The target was an SCP domain-containing protein.

Target sequence: MNAERGKAGCQALTLNPTLTKAAQAHSEDMAAHQNMSHTGSDGSSPGDRITRAGYTWSSYGENVAYGYGTAEQVMAAWMSSPGHRANILNCGFQEIGVGLAQPGSYWTQDFGTAR

Starting minibinder sequence: MPRERAFPKPRRGYYYLLVFDEDGRLVLAAVDKDEESMERLARFFRREFGVRVERVDYETYRRALAEAAARQ

Here is the predicted structure of the unmutated complex.
């Protein structure tokens, strides 16, 4: 992930605990309902969840996936998908949160730029 | 009482991972029945972020969650 950002001229993303709280909660929500979506079971958007977790964002992005058993597998899938890849390579993002929940291996990346 | 988002509940016979930031704050906890998946996740966080990552037993995981909850 950060190696690919470096090739694109972007700063490395730093792991953020507030974004991770949002990402982990969303992965758990998706796994509990066995439903991959950017919309939470409560109707929330990624921006709503990130705000609710306490992150004051100027911009955000989200990647989701399910069914990949390792980090290497899900990263390869996201990098092969133009929309997901665009989030990973967006030089405007500074921070990232990561979530993973079972059953079903529901992954979330929440990207952010603090205000 | 937990005020922050709850970390995954431990399950006996599963594998556990803790990820800490530079200040020693627990930022991620994971539980998985597949040891190789857990090891690859640990490697990912170490490689990408250079953070402290510990694979722990059930009791250590429980204590860490209790300590994180008590911070507020």
């Amino acid at each position: 992930m950060n190696a690919e950002r470096g090739k694109a001229g972007c700063q490395a993303l730093t792991l953020n605990p507030t974004l991770t709280k949002a990402a982990q909660a969303h992965s758990e929500d998706m796994a509990a309902h066995q439903n991959m979506s950017h919309t939470g079971s409560d109707g929330s958007s990624p921006g709503d969840r990130i705000t609710r977790a306490g992150y004051t964002w100027s911009s955000y992005g989200e990647n989701v996936a399910y069914g990949y058993g390792t980090a290497e597998q899900v990263m390869a899938a996201w990098m092969s998908s133009p929309g997901h890849r665009a989030n990973i390579l967006n030089c405007g993002f500074q921070e990232i949160g990561v979530g993973l929940a079972q059953p079903g291996s529901y992954w979330t990346q929440d990207f952010g730029t603090a205000r | 009482m937990p005020r922050e988002r709850a970390f995954p509940k431990p399950r006996r016979g599963y594998y556990y991972l803790l990820v800490f930031d530079e200040d020693g704050r627990l930022v991620l906890a994971a539980v998985d029945k597949d040891e190789e998946s857990m090891e690859r996740l640990a490697r990912f966080f170490r490689r990408e972020f250079g953070v402290r990552v510990e694979r722990v037993d059930y009791e250590t995981y429980r204590r860490a969650l209790a300590e994180a909850a008590a911070r507020q």

All structures and effects on binding are a prediction model's estimates, presumably reasonable but not measured.

## Design 1: L28K

Binder L28, on strand 2, lay against target T20 and was replaced with lysine. Computed binding went down, so the starting design remained the reference, the best design so far. The variant could not be placed reliably on the target. A charged side chain probably suited this packing site poorly.

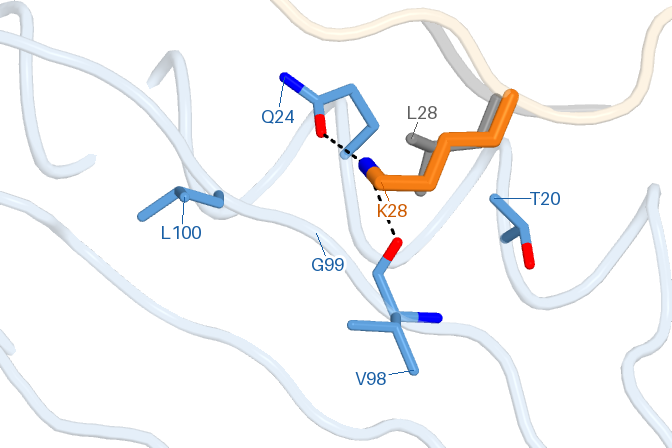
L28K with target T20, Q24, V98, G99 and L100, showing the old side chain in gray, the new one in orange and target residues in blue. These views use one predicted model apiece and draw its polar contacts as dashes; the text goes by what most predictions agree on, which may be fewer bonds.

## Design 2: R43H and E48K

Both substitutions were on binder helix 1. R43 only grazed target E72, whereas E48 rested on target M1 and hydrogen-bonded to the backbone of M1 and N2. The modelled interaction weakened, and neither substitution was kept. No dependable binding arrangement emerged. Lysine cannot accept hydrogen bonds as glutamate does, which may have mattered, but its effect was not separated from that of R43H.

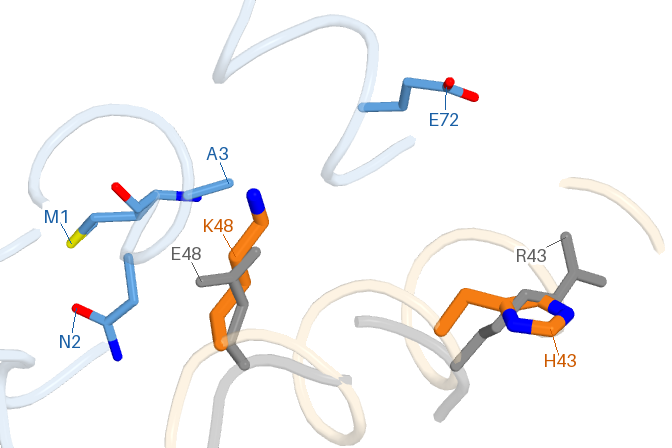
E48K and R43H with target M1, N2, A3 and E72.

## Design 3: A29V

Binder A29, whose backbone on strand 2 hydrogen-bonded to target Q24, became valine. This lowered computed binding, and alanine was retained. The variant's placement was uncertain. Valine has the same backbone groups, so the original contact did not explain the result.

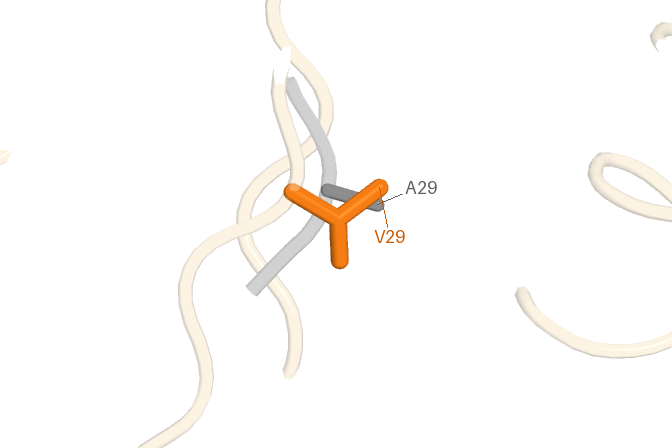
A29V, with no target residue near enough to be drawn.

## Design 4: D32E

On strand 2, binder D32 hydrogen-bonded to target Q102, and D32E lengthened it by one methylene group. The modelled interaction became stronger, making this design the reference. E32 kept the bond to Q102. Elsewhere, binder L28 gained contact with target V98, and binder A6 met target K21 as binder R5 lost its packing against K21 and A25. The longer side chain may have let the binder settle differently while preserving the hydrogen bond.

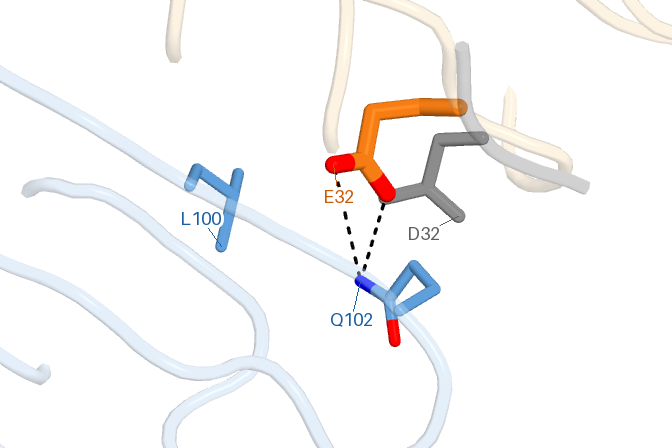
D32E with target L100 and Q102.

## Design 5: P8Q and L28Q

Glutamine replaced both binder P8, a loop residue touching target Q24, and binder L28, which lay against target T20 and V98. Computed binding fell sharply, and the pair was discarded. The complex could not be modelled with confidence. As with L28K, a polar group at position 28 plausibly disrupted nonpolar packing, although removing the rigid proline could also have contributed.

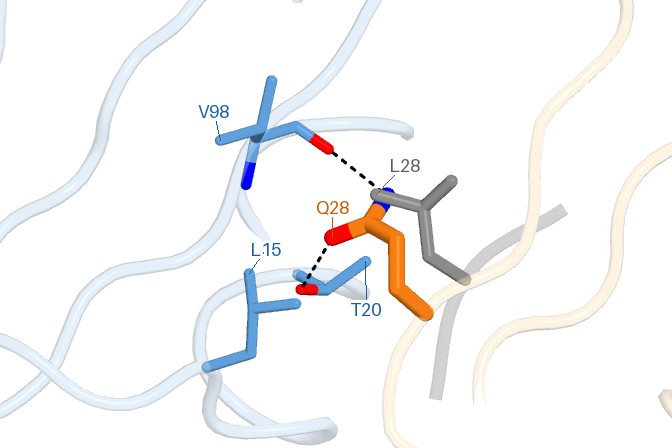
L28Q with target L15, T20 and V98.

## Design 6: R47N

Binder R47, on helix 1, made only marginal contact with target E72 and was changed to asparagine. Computed binding was essentially unchanged, and the reference kept arginine. N47 had no persistent partner on the target, suggesting that the marginal contact had contributed little at this stage.

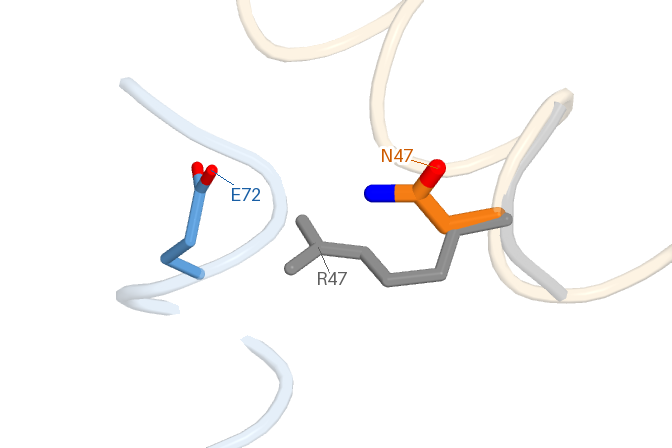
R47N with target E72.

## Design 7: L41A and R43H

These substitutions shortened two residues of binder helix 1. In the reference, L41 packed against target W107 and R43 formed a salt bridge with target E72. The result was a weaker modelled interaction, and neither change was adopted. A41 made no lasting contact, H43 only brushed E72, and binder F45 lost contact with target L15. Reduced hydrophobic packing, the missing salt bridge or both could have been responsible.

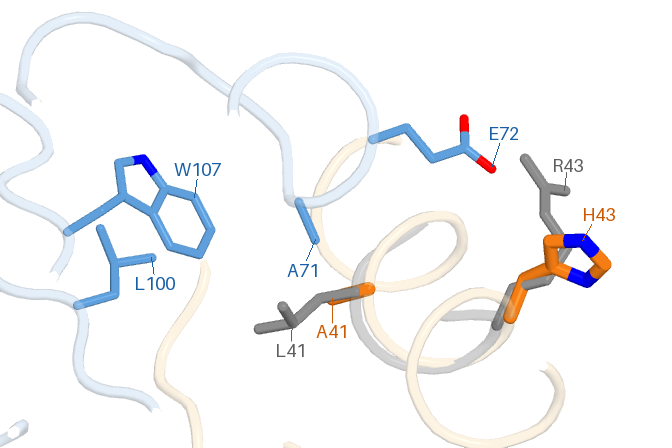
L41A and R43H with target A71, E72, L100 and W107.

## Design 8: P2W, V27S and L41S

Binder P2, a loop residue without a consistent target contact, became tryptophan. Serine replaced both V27, which met target L15 and P17 from strand 2, and L41, which met target W107. Computed binding dropped far below that of the reference, which was retained. No reliable complex was obtained. Exchanging two hydrophobic contact residues for small polar ones was the likeliest cause, though no substitution was isolated.

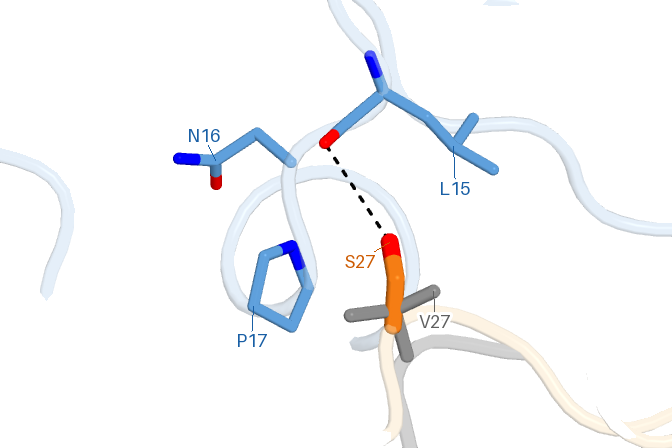
V27S with target L15, N16 and P17.

## Design 9: L41S and E48K

This design combined serine at binder L41, the partner of target W107, with a charge reversal at binder E48, the partner of target M1 and N2. The modelled interaction became much weaker, and both substitutions were dropped. The binder's position was again unresolved. The pair probably removed hydrophobic packing and hydrogen bonding from the same helix, in unknown proportions.

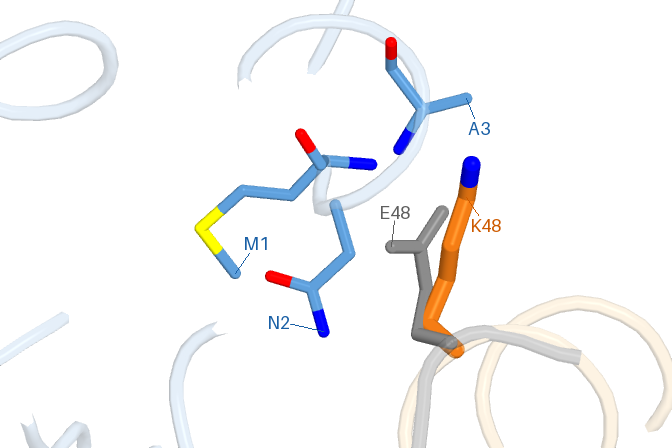
E48K with target M1, N2 and A3.

## Design 10: F44I

Binder F44, which reached from helix 1 to target A71 and M75, was exchanged for isoleucine. A large fall in computed binding followed, so phenylalanine stayed. New contacts could not be assigned reliably. Because both residues are hydrophobic, shape was the likely problem: isoleucine branches next to the backbone, which alters its fit and is less favorable in a helix.

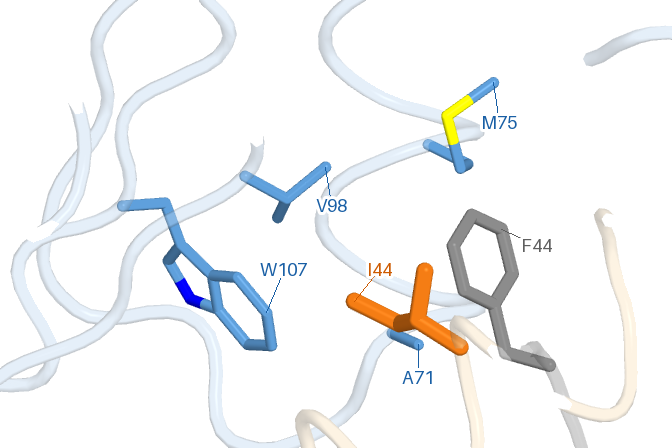
F44I with target A71, M75, V98 and W107.

## Design 11: E48I

Isoleucine replaced binder E48, which had packed against target M1 and hydrogen-bonded to M1 and N2. Computed binding decreased, leaving the reference as it was. The binder shifted, and I48 touched target M1, A71 and M75 without the hydrogen bonds. Binder R40 gained contacts with target G69, L100 and S105, while binder A6, P8 and V27 lost theirs with target K21, Q24 and L15, respectively. The added packing apparently did not compensate for the polar anchoring by glutamate.

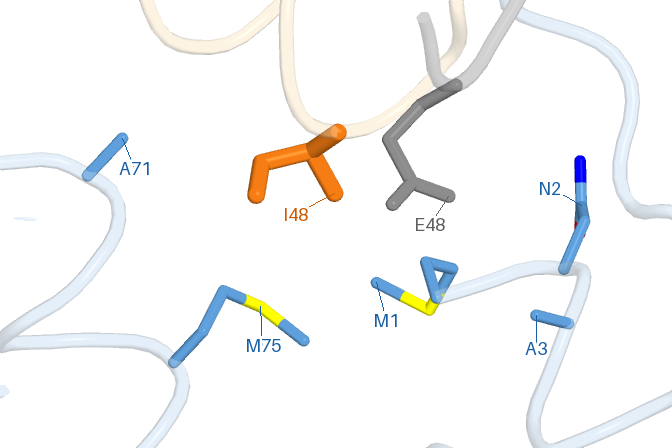
E48I with target M1, N2, A3, A71 and M75.

## Design 12: F7L, Y16N and R40L

Three binder residues changed together. F7, in a loop, grazed target E28, and Y16, on strand 1, had no regular target contact. R40, on helix 1, lay against target T70 and E72 and formed a salt bridge with the latter. The modelled interaction grew much stronger, and all three substitutions entered the reference.

The binder shifted, with L40 packed against target G69, L100 and W107. L7 only skimmed target P17, and N16 had no steady partner. Binder A6 moved from target K21 to P17, and binder L28 gained target L15 and P17, while binder P8 and V27 lost target Q24 and L15, respectively. Covering a hydrophobic patch with L40 plausibly outweighed the lost salt bridge, but the other two substitutions may also have helped.

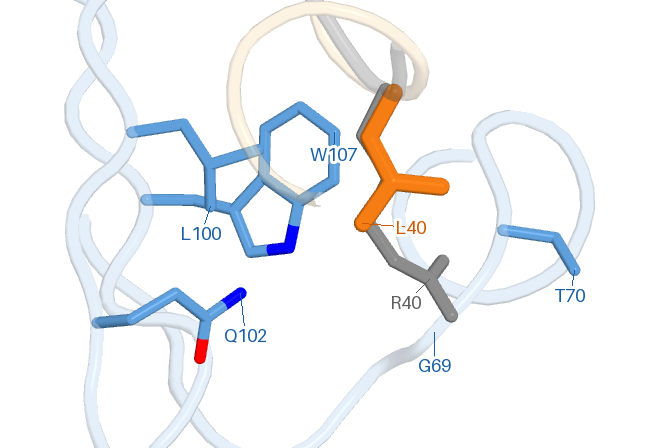
R40L with target G69, T70, L100, Q102 and W107, with the previous binder superimposed on the new pose.

## Design 13: E32L and F44L

Leucine was introduced at two binder positions. In the shifted reference, E32 made only light contact with target Q24 and L100, whereas F44 sat among target A71, V74, M75, W78, V98 and W107. Computed binding went up, and this design became the reference.

L32 packed against Q24, and L44 retained A71, V98 and W107. Binder R5 gained a backbone hydrogen bond to target K21, and binder V27 regained target L15. Removing a little-used charge, easing the fit at position 44 or both may explain the gain. Leucine branches farther from the backbone than isoleucine and suits helices better, although F44I had been tested before the binder shifted.

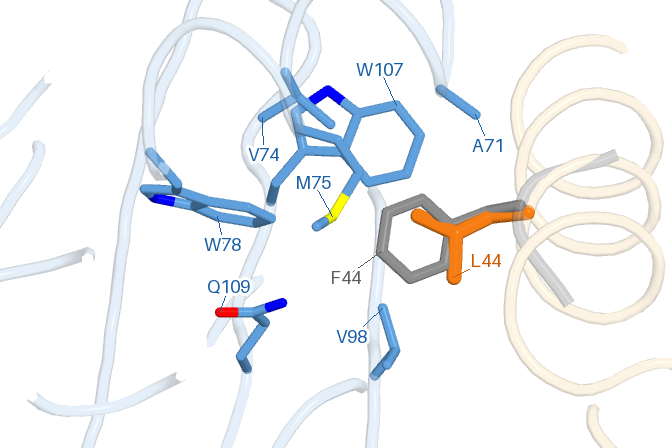
F44L with target A71, V74, M75, W78, V98, W107 and Q109.

## Design 14: S37D, L41Q and L44M

All three substitutions lay on binder helix 1. S37 had touched target L100, L41 had covered target V98 and G99, and L44 had met target A71, V98 and W107. The modelled interaction weakened greatly, and none was carried forward.

D37 contacted target L100, A101 and Q102, hydrogen-bonding to Q102. Q41 bonded to the backbone of V98, and M44 exchanged V98 for target M75. Binder F49 gained V98, but binder V27, L28 and L32 lost target L15, T20 and Q24, respectively. The new hydrogen bonds may not have repaid the cost of stripping water from polar groups and loosening strand 2, though no single substitution could be blamed.

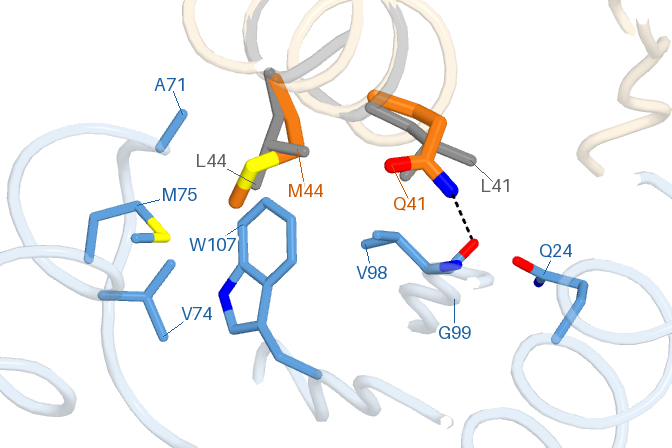
L44M and L41Q with target Q24, A71, V74, M75, V98, G99 and W107.

## Design 15: L40F

Binder L40, seated against target G69, L100 and W107, was enlarged to phenylalanine. Computed binding declined, and the reference kept leucine. F40 touched the same residues, so the contacts did not explain the difference. The larger, flat ring may have fitted this surface less well.

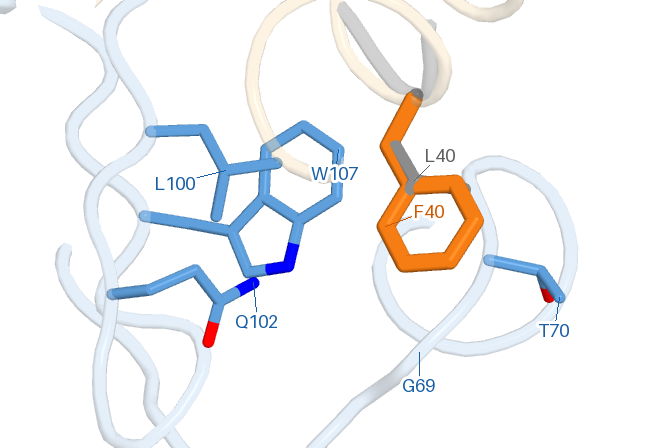
L40F with target G69, T70, L100, Q102 and W107.

## Design 16: R5L and F45V

Binder R5, a loop residue with a backbone hydrogen bond to target K21, became leucine. Binder F45, which rested on target L15 and V98 from helix 1, became valine. The modelled interaction was far weaker, and the pair was rejected.

L5 only brushed target P17, and V45 scarcely reached L15 and V98. Binder L44 gained target M75, but binder P2, V27 and L32 lost target P17, L15 and Q24, respectively. Valine was probably too short to replace the ring, although loss of the loop's hydrogen bond may have added to the effect.

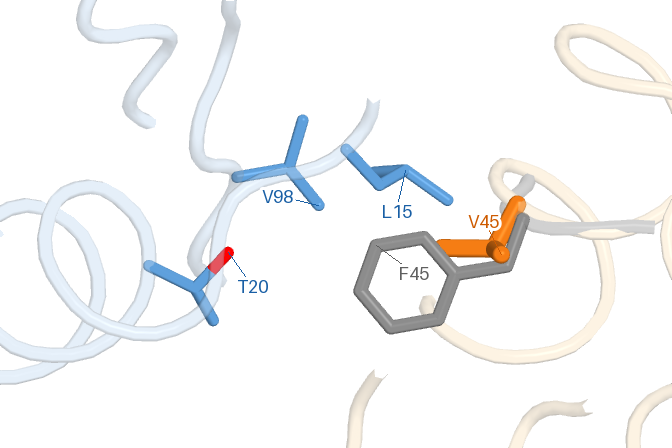
F45V with target L15, T20 and V98.

## Final design

Design 13 was the best overall. It differed from the start by F7L, Y16N, D32L, R40L and F44L, and its computed binding was much stronger.

Final sequence: MPRERALPKPRRGYYNLLVFDEDGRLVLAAVLKDEESMELLARLFRREFGVRVERVDYETYRRALAEAAARQ

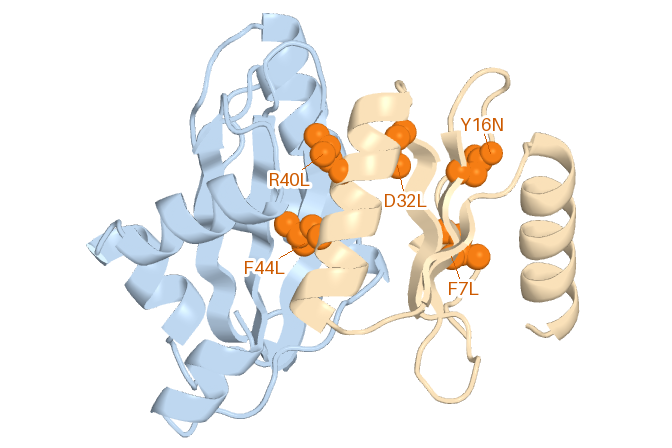
The final complex, with the target in pale blue, the binder in pale orange and side chains that differ from the start as orange spheres.

## What the predictions favored

The predictions favored a hydrophobic face on binder helix 1. Leucines at positions 40, 41 and 44 covered the target surface around G69, A71, V98, L100 and W107, while F45 and F49 extended the packing to target M1, L15 and I96. On binder strand 2, nonpolar V27, L28 and L32 covered target L15, P17, T20 and Q24. Polar contacts complemented this packing. Glutamate was preferred at binder position 48, where it hydrogen-bonded to the backbone of target M1. Binder R43 and R47 formed salt bridges with target E72, although R47 had been dispensable in an earlier reference.

Single substitutions argued against lysine at binder position 28, valine at 29, phenylalanine at 40 and isoleucine at 44 or 48. Combined substitutions argued, less directly, against small or polar residues at 27 and 41, a short side chain at 45 and a positive charge at 48. Overall, predicted binding was strongest with nonpolar side chains of suitable size and shape on the target's hydrophobic surface, and extra bulk or extra hydrogen bonds did not guarantee a gain.